# Fitting a minibinder to an MD-2-related protein

Let's begin with an arginine, a positive charge in a target loop, just after a leucine and an isoleucine. It belongs to an MD-2-related lipid-recognition domain-containing protein from Mirini, which we approach with a 94-residue helical minibinder. Every structure and binding effect here is computed rather than measured, and may be mistaken.

Here is the target, possibly one domain of the protein: MGSSLILIFAVFSLFSPSYQKNVKIEKVSTCNGKQGQLTDISGLETVEGTSGWGLTGTAELLRNLPNNVTVSGSIYKHLIRWIPVVPVPKMSACDFLRKKLFVYEILRKNSNLPSKCPVKKSTFKFRDVKLDPTEIPWYIPSGCTRIDFKLNLGKKTIACYRVIMNVVNGEVPKKFKCV

And here is our starting binder: MRELFEGLTLEELLEILEYLIEEIEEEVELPPEYRRAWEEPVEDLREMGDPELVIEFIIDLMELAEAFYGITPEEFREIKEFLERYEERVRRRR

Structure prediction before any mutation:
């Protein structure tokens, strides 16, 4: 009995070594050239040296989010420059919240970010905490990663946010490396 | 996985990178700007002459291809066969 269970666990361990990823959020901003009329993120701060993922402070949603807003964007990897590697498919914002996508769920873990529509005018609070390494999916690439999120109403982009993070194998990164 | 690429020349690594990009583009419909954004770095990497950066880019693309596009281990077989041919040719030159 115990030998079979140990063997099964050992096999899973061989497939799991790259699971031990950690994240430091190094910057949250609006995208270049986009107005922040929907939100005020000036109260957000990213910090070095903590054992947490690095994001703290507040963000304001200045008006209710229309239920017909869509989300789109891109995930970038930095090598010699920021290179787009994964498109974020256009989807309704309400569907995005329902799907509980990993990047959003990291932000929600220690915040009061919404999990479903409708999303009302509010203040969102973020507390810096250490993520459990087992919560980070194996498929998240290591190194400097940038995610641009666009909020769209029809064809018009009404908000755009940029998150830069350092994804590492091992301990939570203490220093900023990607900004 | 990195050890599969160690010992290859810059040109061999760039050829593998170009093959990987083409294979991904055959499997998925990417926005046109992604094609240019991936191809431009190939020339920059060639000019920089650092094989380690090329290896890093290859590994990142392979990981992303599996995670987001569902390219299975069988589809990586052609890349592995390509690497095996290159590894054998390098050994013969010694």
């Amino acid at each position: 009995m115990g030998s079979s269970l140990i063997l099964i666990f050992a096999v899973f361990s061989l497939f799991s070594p790259s699971y031990q990823k950690n994240v430091k959020i190094e910057k949250v901003s609006t995208c270049n050239g986009k107005q922040g009329q929907l939100t005020d993120i000036s109260g957000l701060e990213t910090v070095e040296g903590t054992s947490g993922w690095g994001l703290t402070g507040t963000a304001e949603l200045l008006r209710n989010l229309p239920n017909n807003v869509t989300v789109s964007g891109s995930i970038y990897k930095h090598l010699i420059r920021w290179i787009p590697v994964v498109p974020v498919p256009k989807m309704s914002a309400c569907d995005f919240l329902r799907k509980k996508l990993f990047v959003y769920e990291i932000l929600r873990k220690n915040s009061n970010l919404p999990s479903k529509c409708p999303v009302k005018k509010s203040t969102f609070k973020f507390r810096d905490v250490k993520l459990d390494p087992t919560e980070i999916p194996w498929y998240i690439p290591s190194g400097c990663t940038r995610i641009d999120f666009k909020l769209n109403l029809g064809k018009k982009t009404i908000a755009c946010y940029r998150v830069i993070m350092n994804v590492v194998n091992g301990e939570v990164p203490k220093k900023f490396k990607c900004v | 996985m990195r050890e599969l690429f160690e010992g290859l020349t810059l040109e061999e690594l760039l050829e593998i990178l170009e093959y990987l990009i083409e294979e991904i583009e055959e499997e998925v419909e990417l926005p046109p700007e992604y094609r240019r954004a991936w191809e431009e770095p190939v020339e920059d990497l060639r000019e920089m002459g650092d094989p380690e950066l090329v290896i890093e880019f290859i590994i990142d693309l392979m990981e992303l291809a599996e995670a987001f596009y569902g390219i299975t281990p069988e589809e990586f077989r052609e890349i592995k066969e390509f690497l095996e041919r290159y590894e054998e040719r390098v050994r013969r030159r010694r």

Mutations are always in the binder. We compare each mutant with the parent sequence, meaning the best design so far.

## 1. Tyr34Leu + Met48Lys + Glu66Gln

The modeled complex suggests that Tyr34Leu + Met48Lys + Glu66Gln loosens binding. Helix 2 loses an aromatic ring and gains a positive charge, while helix 3 loses an acid. Neither parent nor mutant can be placed reliably on the target, so contacts offer no explanation.

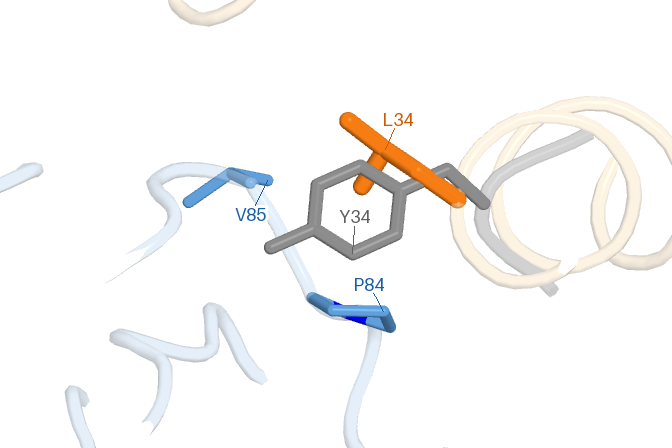
Tyr34Leu near target Pro84 and Val85, with the old side chain in gray, the new in orange and target residues in blue. Here and below, any dashes link polar atoms that lie close in one sampled model; only those that persist from model to model count as bonds in the text.

## 2. Pro41Lys + Asp44Glu

If we make Pro41Lys + Asp44Glu, the binder is predicted to bind worse. In helix 2, a rigid ring becomes a flexible, charged chain, and an acid lengthens. The docking stays uncertain, leaving the cause open.

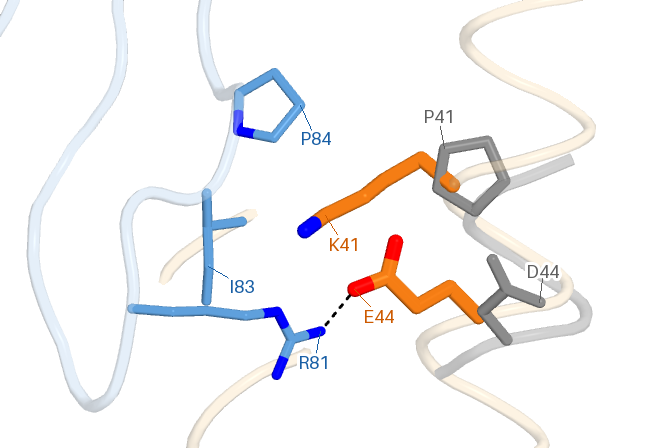
Pro41Lys + Asp44Glu beside target Arg81, Ile83 and Pro84.

## 3. Tyr34Leu + Glu63Pro

If Tyr34Leu + Glu63Pro is introduced, binding is expected to weaken. Proline lacks the backbone hydrogen a helix uses for bonding, so it may disturb helix 3, though we have no dependable contacts to check.

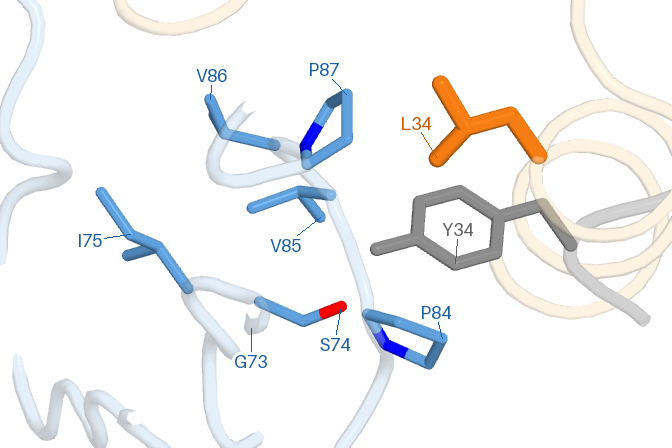
Tyr34Leu by target Ser74 and the stretch from Pro84 to Pro87.

## 4. Glu40Asp + Asp44Tyr

Modeling suggests that Glu40Asp + Asp44Tyr loosens the binder's hold. One helix 2 acid shortens, and another, a turn away, becomes aromatic. Lost charge could matter, but the binder's position remains unresolved.

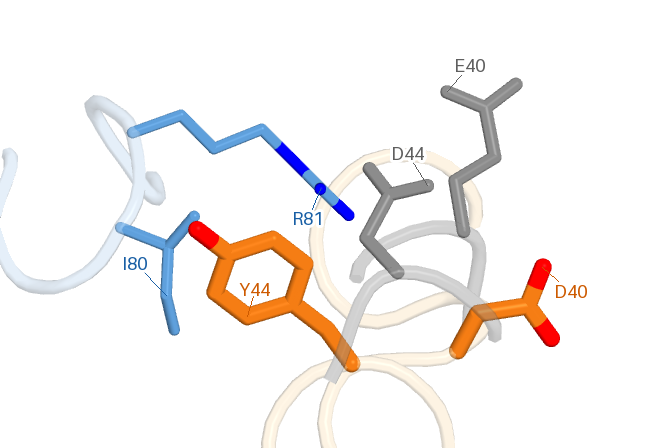
Glu40Asp + Asp44Tyr near target Ile80 and Arg81.

## 5. Tyr34Asn + Asp44Tyr

With Tyr34Asn + Asp44Tyr, the binder should bind worse, according to the prediction. Helix 2 trades one ring for a small amide and gains another ring farther along. No trustworthy interface emerges to tell us why.

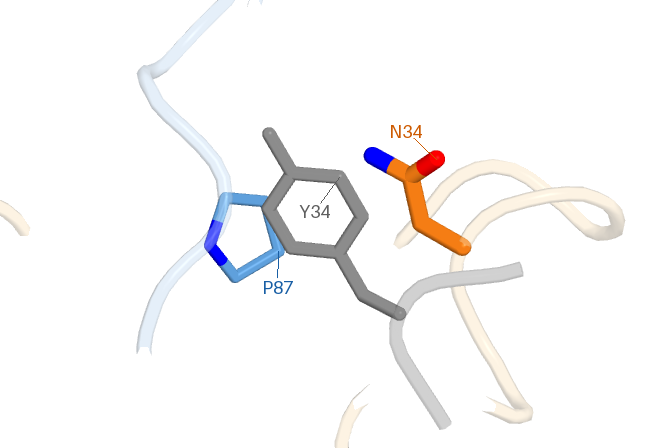
Tyr34Asn near target Pro87.

## 6. Tyr34Val + Glu56Tyr + Phe68Trp

Introduce Tyr34Val + Glu56Tyr + Phe68Trp, and predicted binding weakens. Helix 2 receives valine, a poor helix former, and helix 3 gains aromatic bulk, without settling the binder anywhere definite.

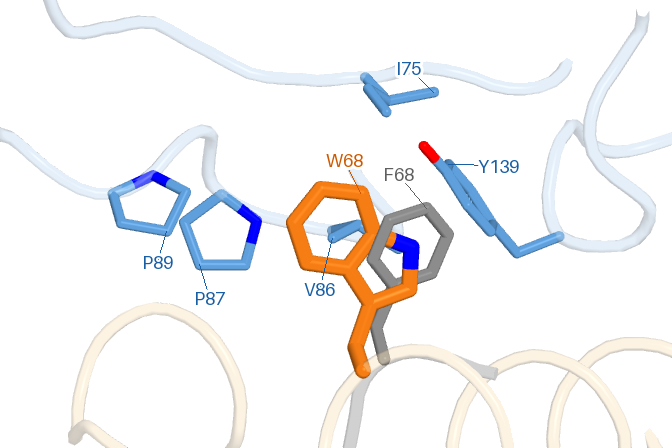
Phe68Trp among target Ile75, Val86, Pro87, Pro89 and Tyr139.

## 7. Leu30Met + Asp44Glu

The model suggests that Leu30Met + Asp44Glu loosens binding. Both are conservative: the loop residue stays hydrophobic, and the helix 2 residue stays acidic. With the placement in doubt, the loss goes unexplained.

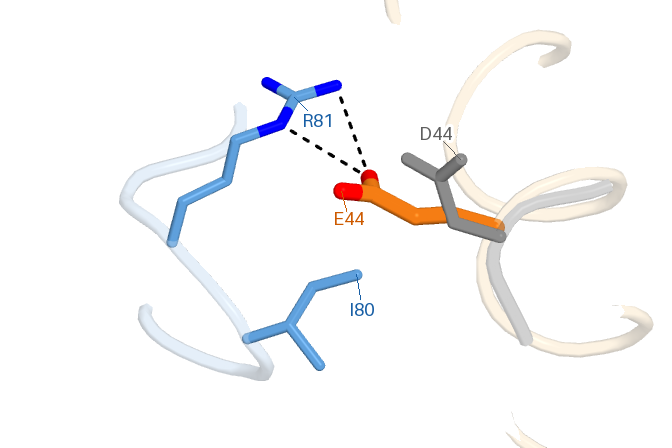
Asp44Glu beside target Ile80 and Arg81.

## 8. Asp44Glu + Phe68Asp

If we make Asp44Glu + Phe68Asp, we expect poorer binding. Alongside the longer acid in helix 2, a helix 3 ring becomes a small charged group. That removes greasy surface, although we cannot say what it was touching.

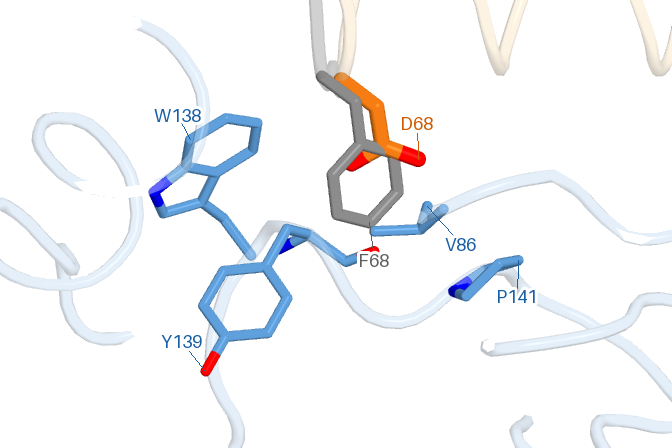
Phe68Asp near target Val86, Trp138, Tyr139 and Pro141.

## 9. Leu30Lys + Glu40Trp + Phe68Trp

If Leu30Lys + Glu40Trp + Phe68Trp goes in, computed binding weakens. The loop gains a charge, and helices 2 and 3 each gain a tryptophan. Large rings offer packing surface, but these yield no credible docking.

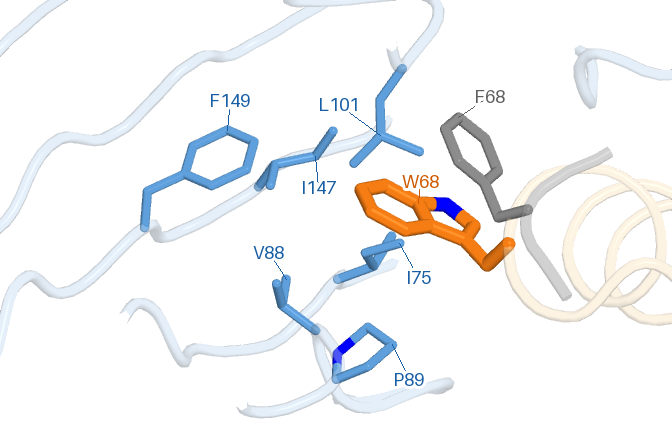
Phe68Trp with target Ile75, Val88, Pro89, Leu101, Ile147 and Phe149.

## 10. Glu56Asn + Phe57Gln

The modeled complex points to looser binding for Glu56Asn + Phe57Gln. Neutral amides replace a neighboring acid and ring in helix 3. Either loss might matter; the arrangement is too uncertain to tell.

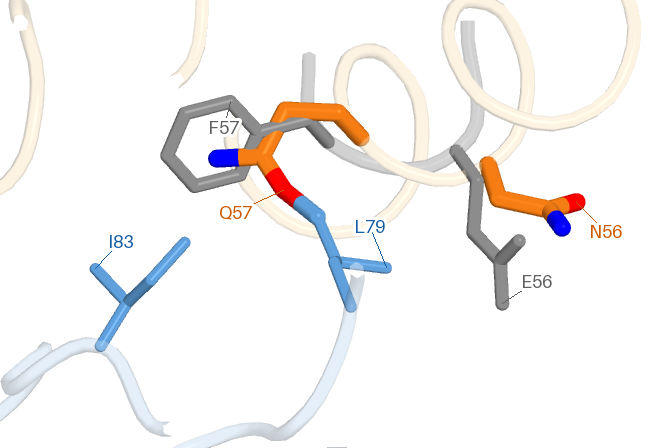
Glu56Asn + Phe57Gln near target Leu79 and Ile83.

## 11. Glu63Tyr + Phe68Val + Tyr69Arg

Make Glu63Tyr + Phe68Val + Tyr69Arg, and the binder is predicted to bind worse. Helix 3 gains one ring, loses two and becomes more positive. Again, there are no firm contacts to interpret.

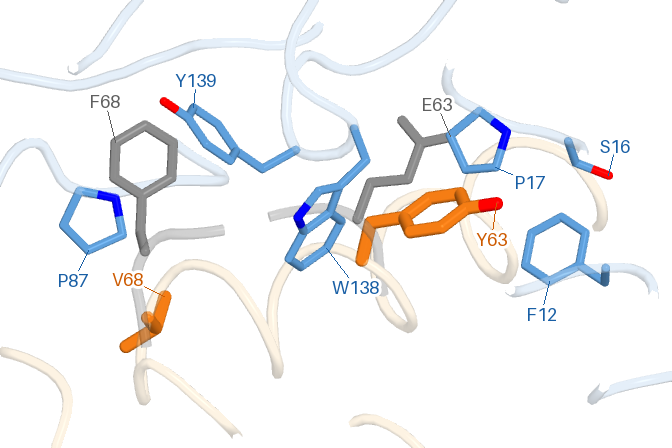
Glu63Tyr + Phe68Val with target Phe12, Pro17, Pro87, Trp138 and Tyr139.

## 12. Tyr34Met + Leu61Met + Ala67Gly

If Tyr34Met + Leu61Met + Ala67Gly is introduced, predicted binding improves greatly. The parent had no clear position, but now we can read an interface. Met34, in helix 2, rests against target Pro84 and Pro87. In helix 3, Met61 meets target Val85, while Gly67 just grazes target Trp138 and Tyr139.

Methionine is flexible and hydrophobic, so it plausibly molds to this nonpolar ridge, and glycine may leave room for the target's rings. Leucine, asparagine and valine at position 34 came with other partners, so we cannot credit Met34 alone. All three mutations enter the parent sequence.

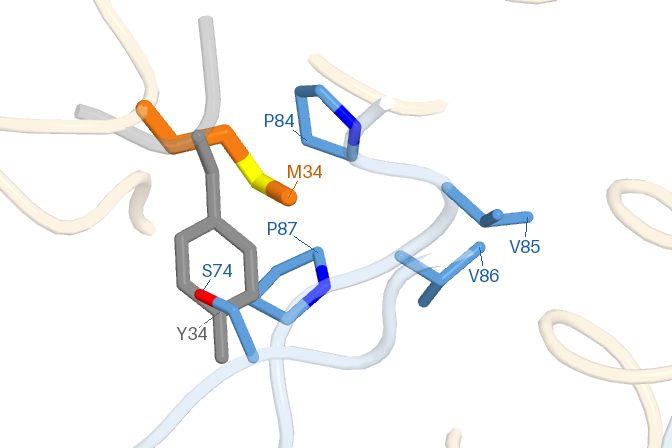
Tyr34Met beside target Ser74, Pro84, Val85, Val86 and Pro87.

## 13. Ala37Glu + Trp38Tyr

The modeled complex suggests that Ala37Glu + Trp38Tyr tightens binding. Both sit in helix 2. Ala37 only brushed target Pro84; Glu37 lies against Pro84 and Tyr76, and hydrogen-bonds to that tyrosine. Trp38 had a hydrogen bond to the backbone of target Val85. Tyr38 bonds to target Ser74 instead, and covers Pro84, Val85, Val86 and Pro87.

Tyrosine seems suited here, with a ring for the nonpolar ridge and a hydroxyl for the adjacent strand. The pair apparently outweighs binder Met34 losing touch with Pro87, and we carry both forward.

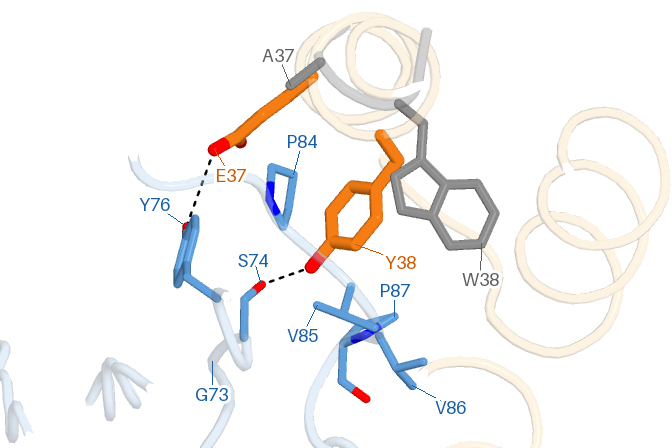
Ala37Glu + Trp38Tyr against target Ser74, Tyr76 and Pro84 through Pro87.

## 14. Asp44Ile + Leu64Lys

If we make Asp44Ile + Leu64Lys, the binder is predicted to bind far worse. In the parent, Asp44 of helix 2 forms a salt bridge with target Arg81 and touches Ile83. Leu64 of helix 3 nestles among target Ile75, Val85, Val86, Tyr139 and Pro141. The mutant no longer docks convincingly.

Isoleucine cannot pair with arginine, and lysine would bring a charge into a greasy patch. Either could be responsible. We keep the parent sequence.

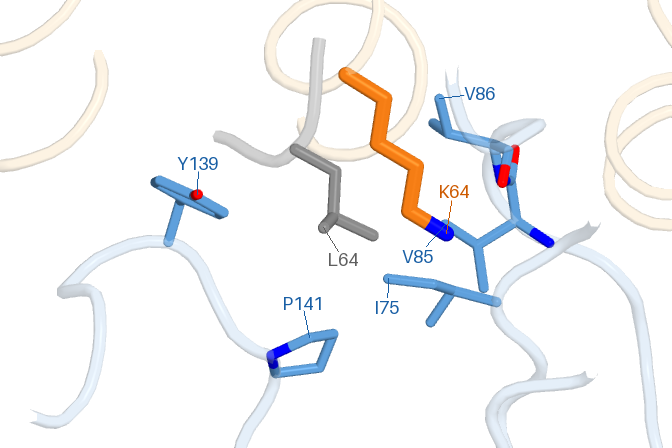
Leu64Lys, overlaid on the parent's complex, among target Ile75, Val85, Val86, Tyr139 and Pro141.

## 15. Asp44Glu + Leu45Phe

If Asp44Glu + Leu45Phe is introduced into helix 2, binding is expected to improve. Glu44 keeps the salt bridge to target Arg81, and leans on Ile80 and Arg81 where aspartate touched Ile83. Leu45 scarcely reached target Leu79; Phe45 presses against both Leu79 and Ile83, although binder Met48 loses Leu79.

The longer acid and larger ring probably fit this loop together. Asp44Glu also appeared in three mutants predicted to bind worse, so its value may depend on context. Both mutations stay.

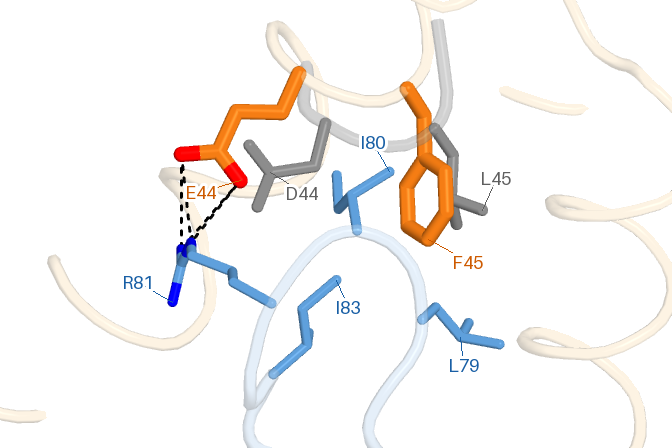
Asp44Glu + Leu45Phe against target Leu79, Ile80, Arg81 and Ile83.

## What this target wants

Our best design carries Tyr34Met + Ala37Glu + Trp38Tyr + Asp44Glu + Leu45Phe + Leu61Met + Ala67Gly. It is predicted to bind far better than the start, through a confidently modeled interface.

Here is its sequence: MRELFEGLTLEELLEILEYLIEEIEEEVELPPEMRREYEEPVEEFREMGDPELVIEFIIDMMELAEGFYGITPEEFREIKEFLERYEERVRRRR

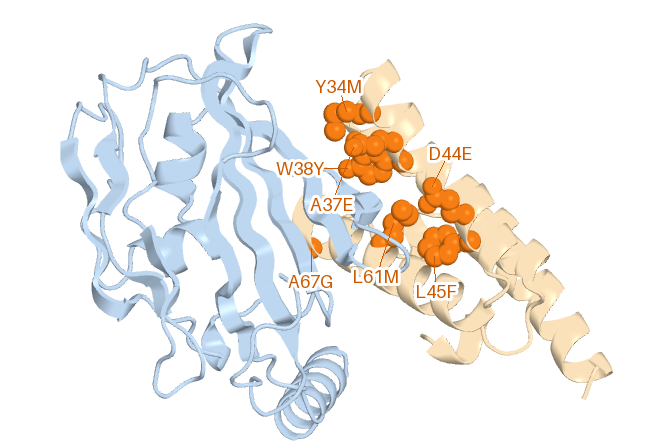
The final complex, with the target pale blue, the binder pale orange and the mutated side chains as orange spheres.

The predictions favor hydrophobic cover for the target's ridge from Ile83 to Pro89. Binder Tyr38 lies along it while bonding to Ser74, Met61 meets Val85, and Ile24, Val28 and Leu30 gather around Pro87. Binder Leu64 and Phe68 reach target Ile75, and Tyr69 bonds to the backbone of Pro87. Nearby, target Leu79 and Ile83 take the binder's aromatic Phe45 and Phe57.

Around that core, the models favor acids: binder Glu40 and Glu44 for target Arg81, and Glu56 and Asp60 for target Lys77. Many of these roles rest on the final structure, since no mutation was tested alone.

The predictions argue against combining loss of the acid at binder position 44 with a charge at 64 and, more tentatively, against proline in helix 3 or stripping the rings from positions 57, 68 and 69.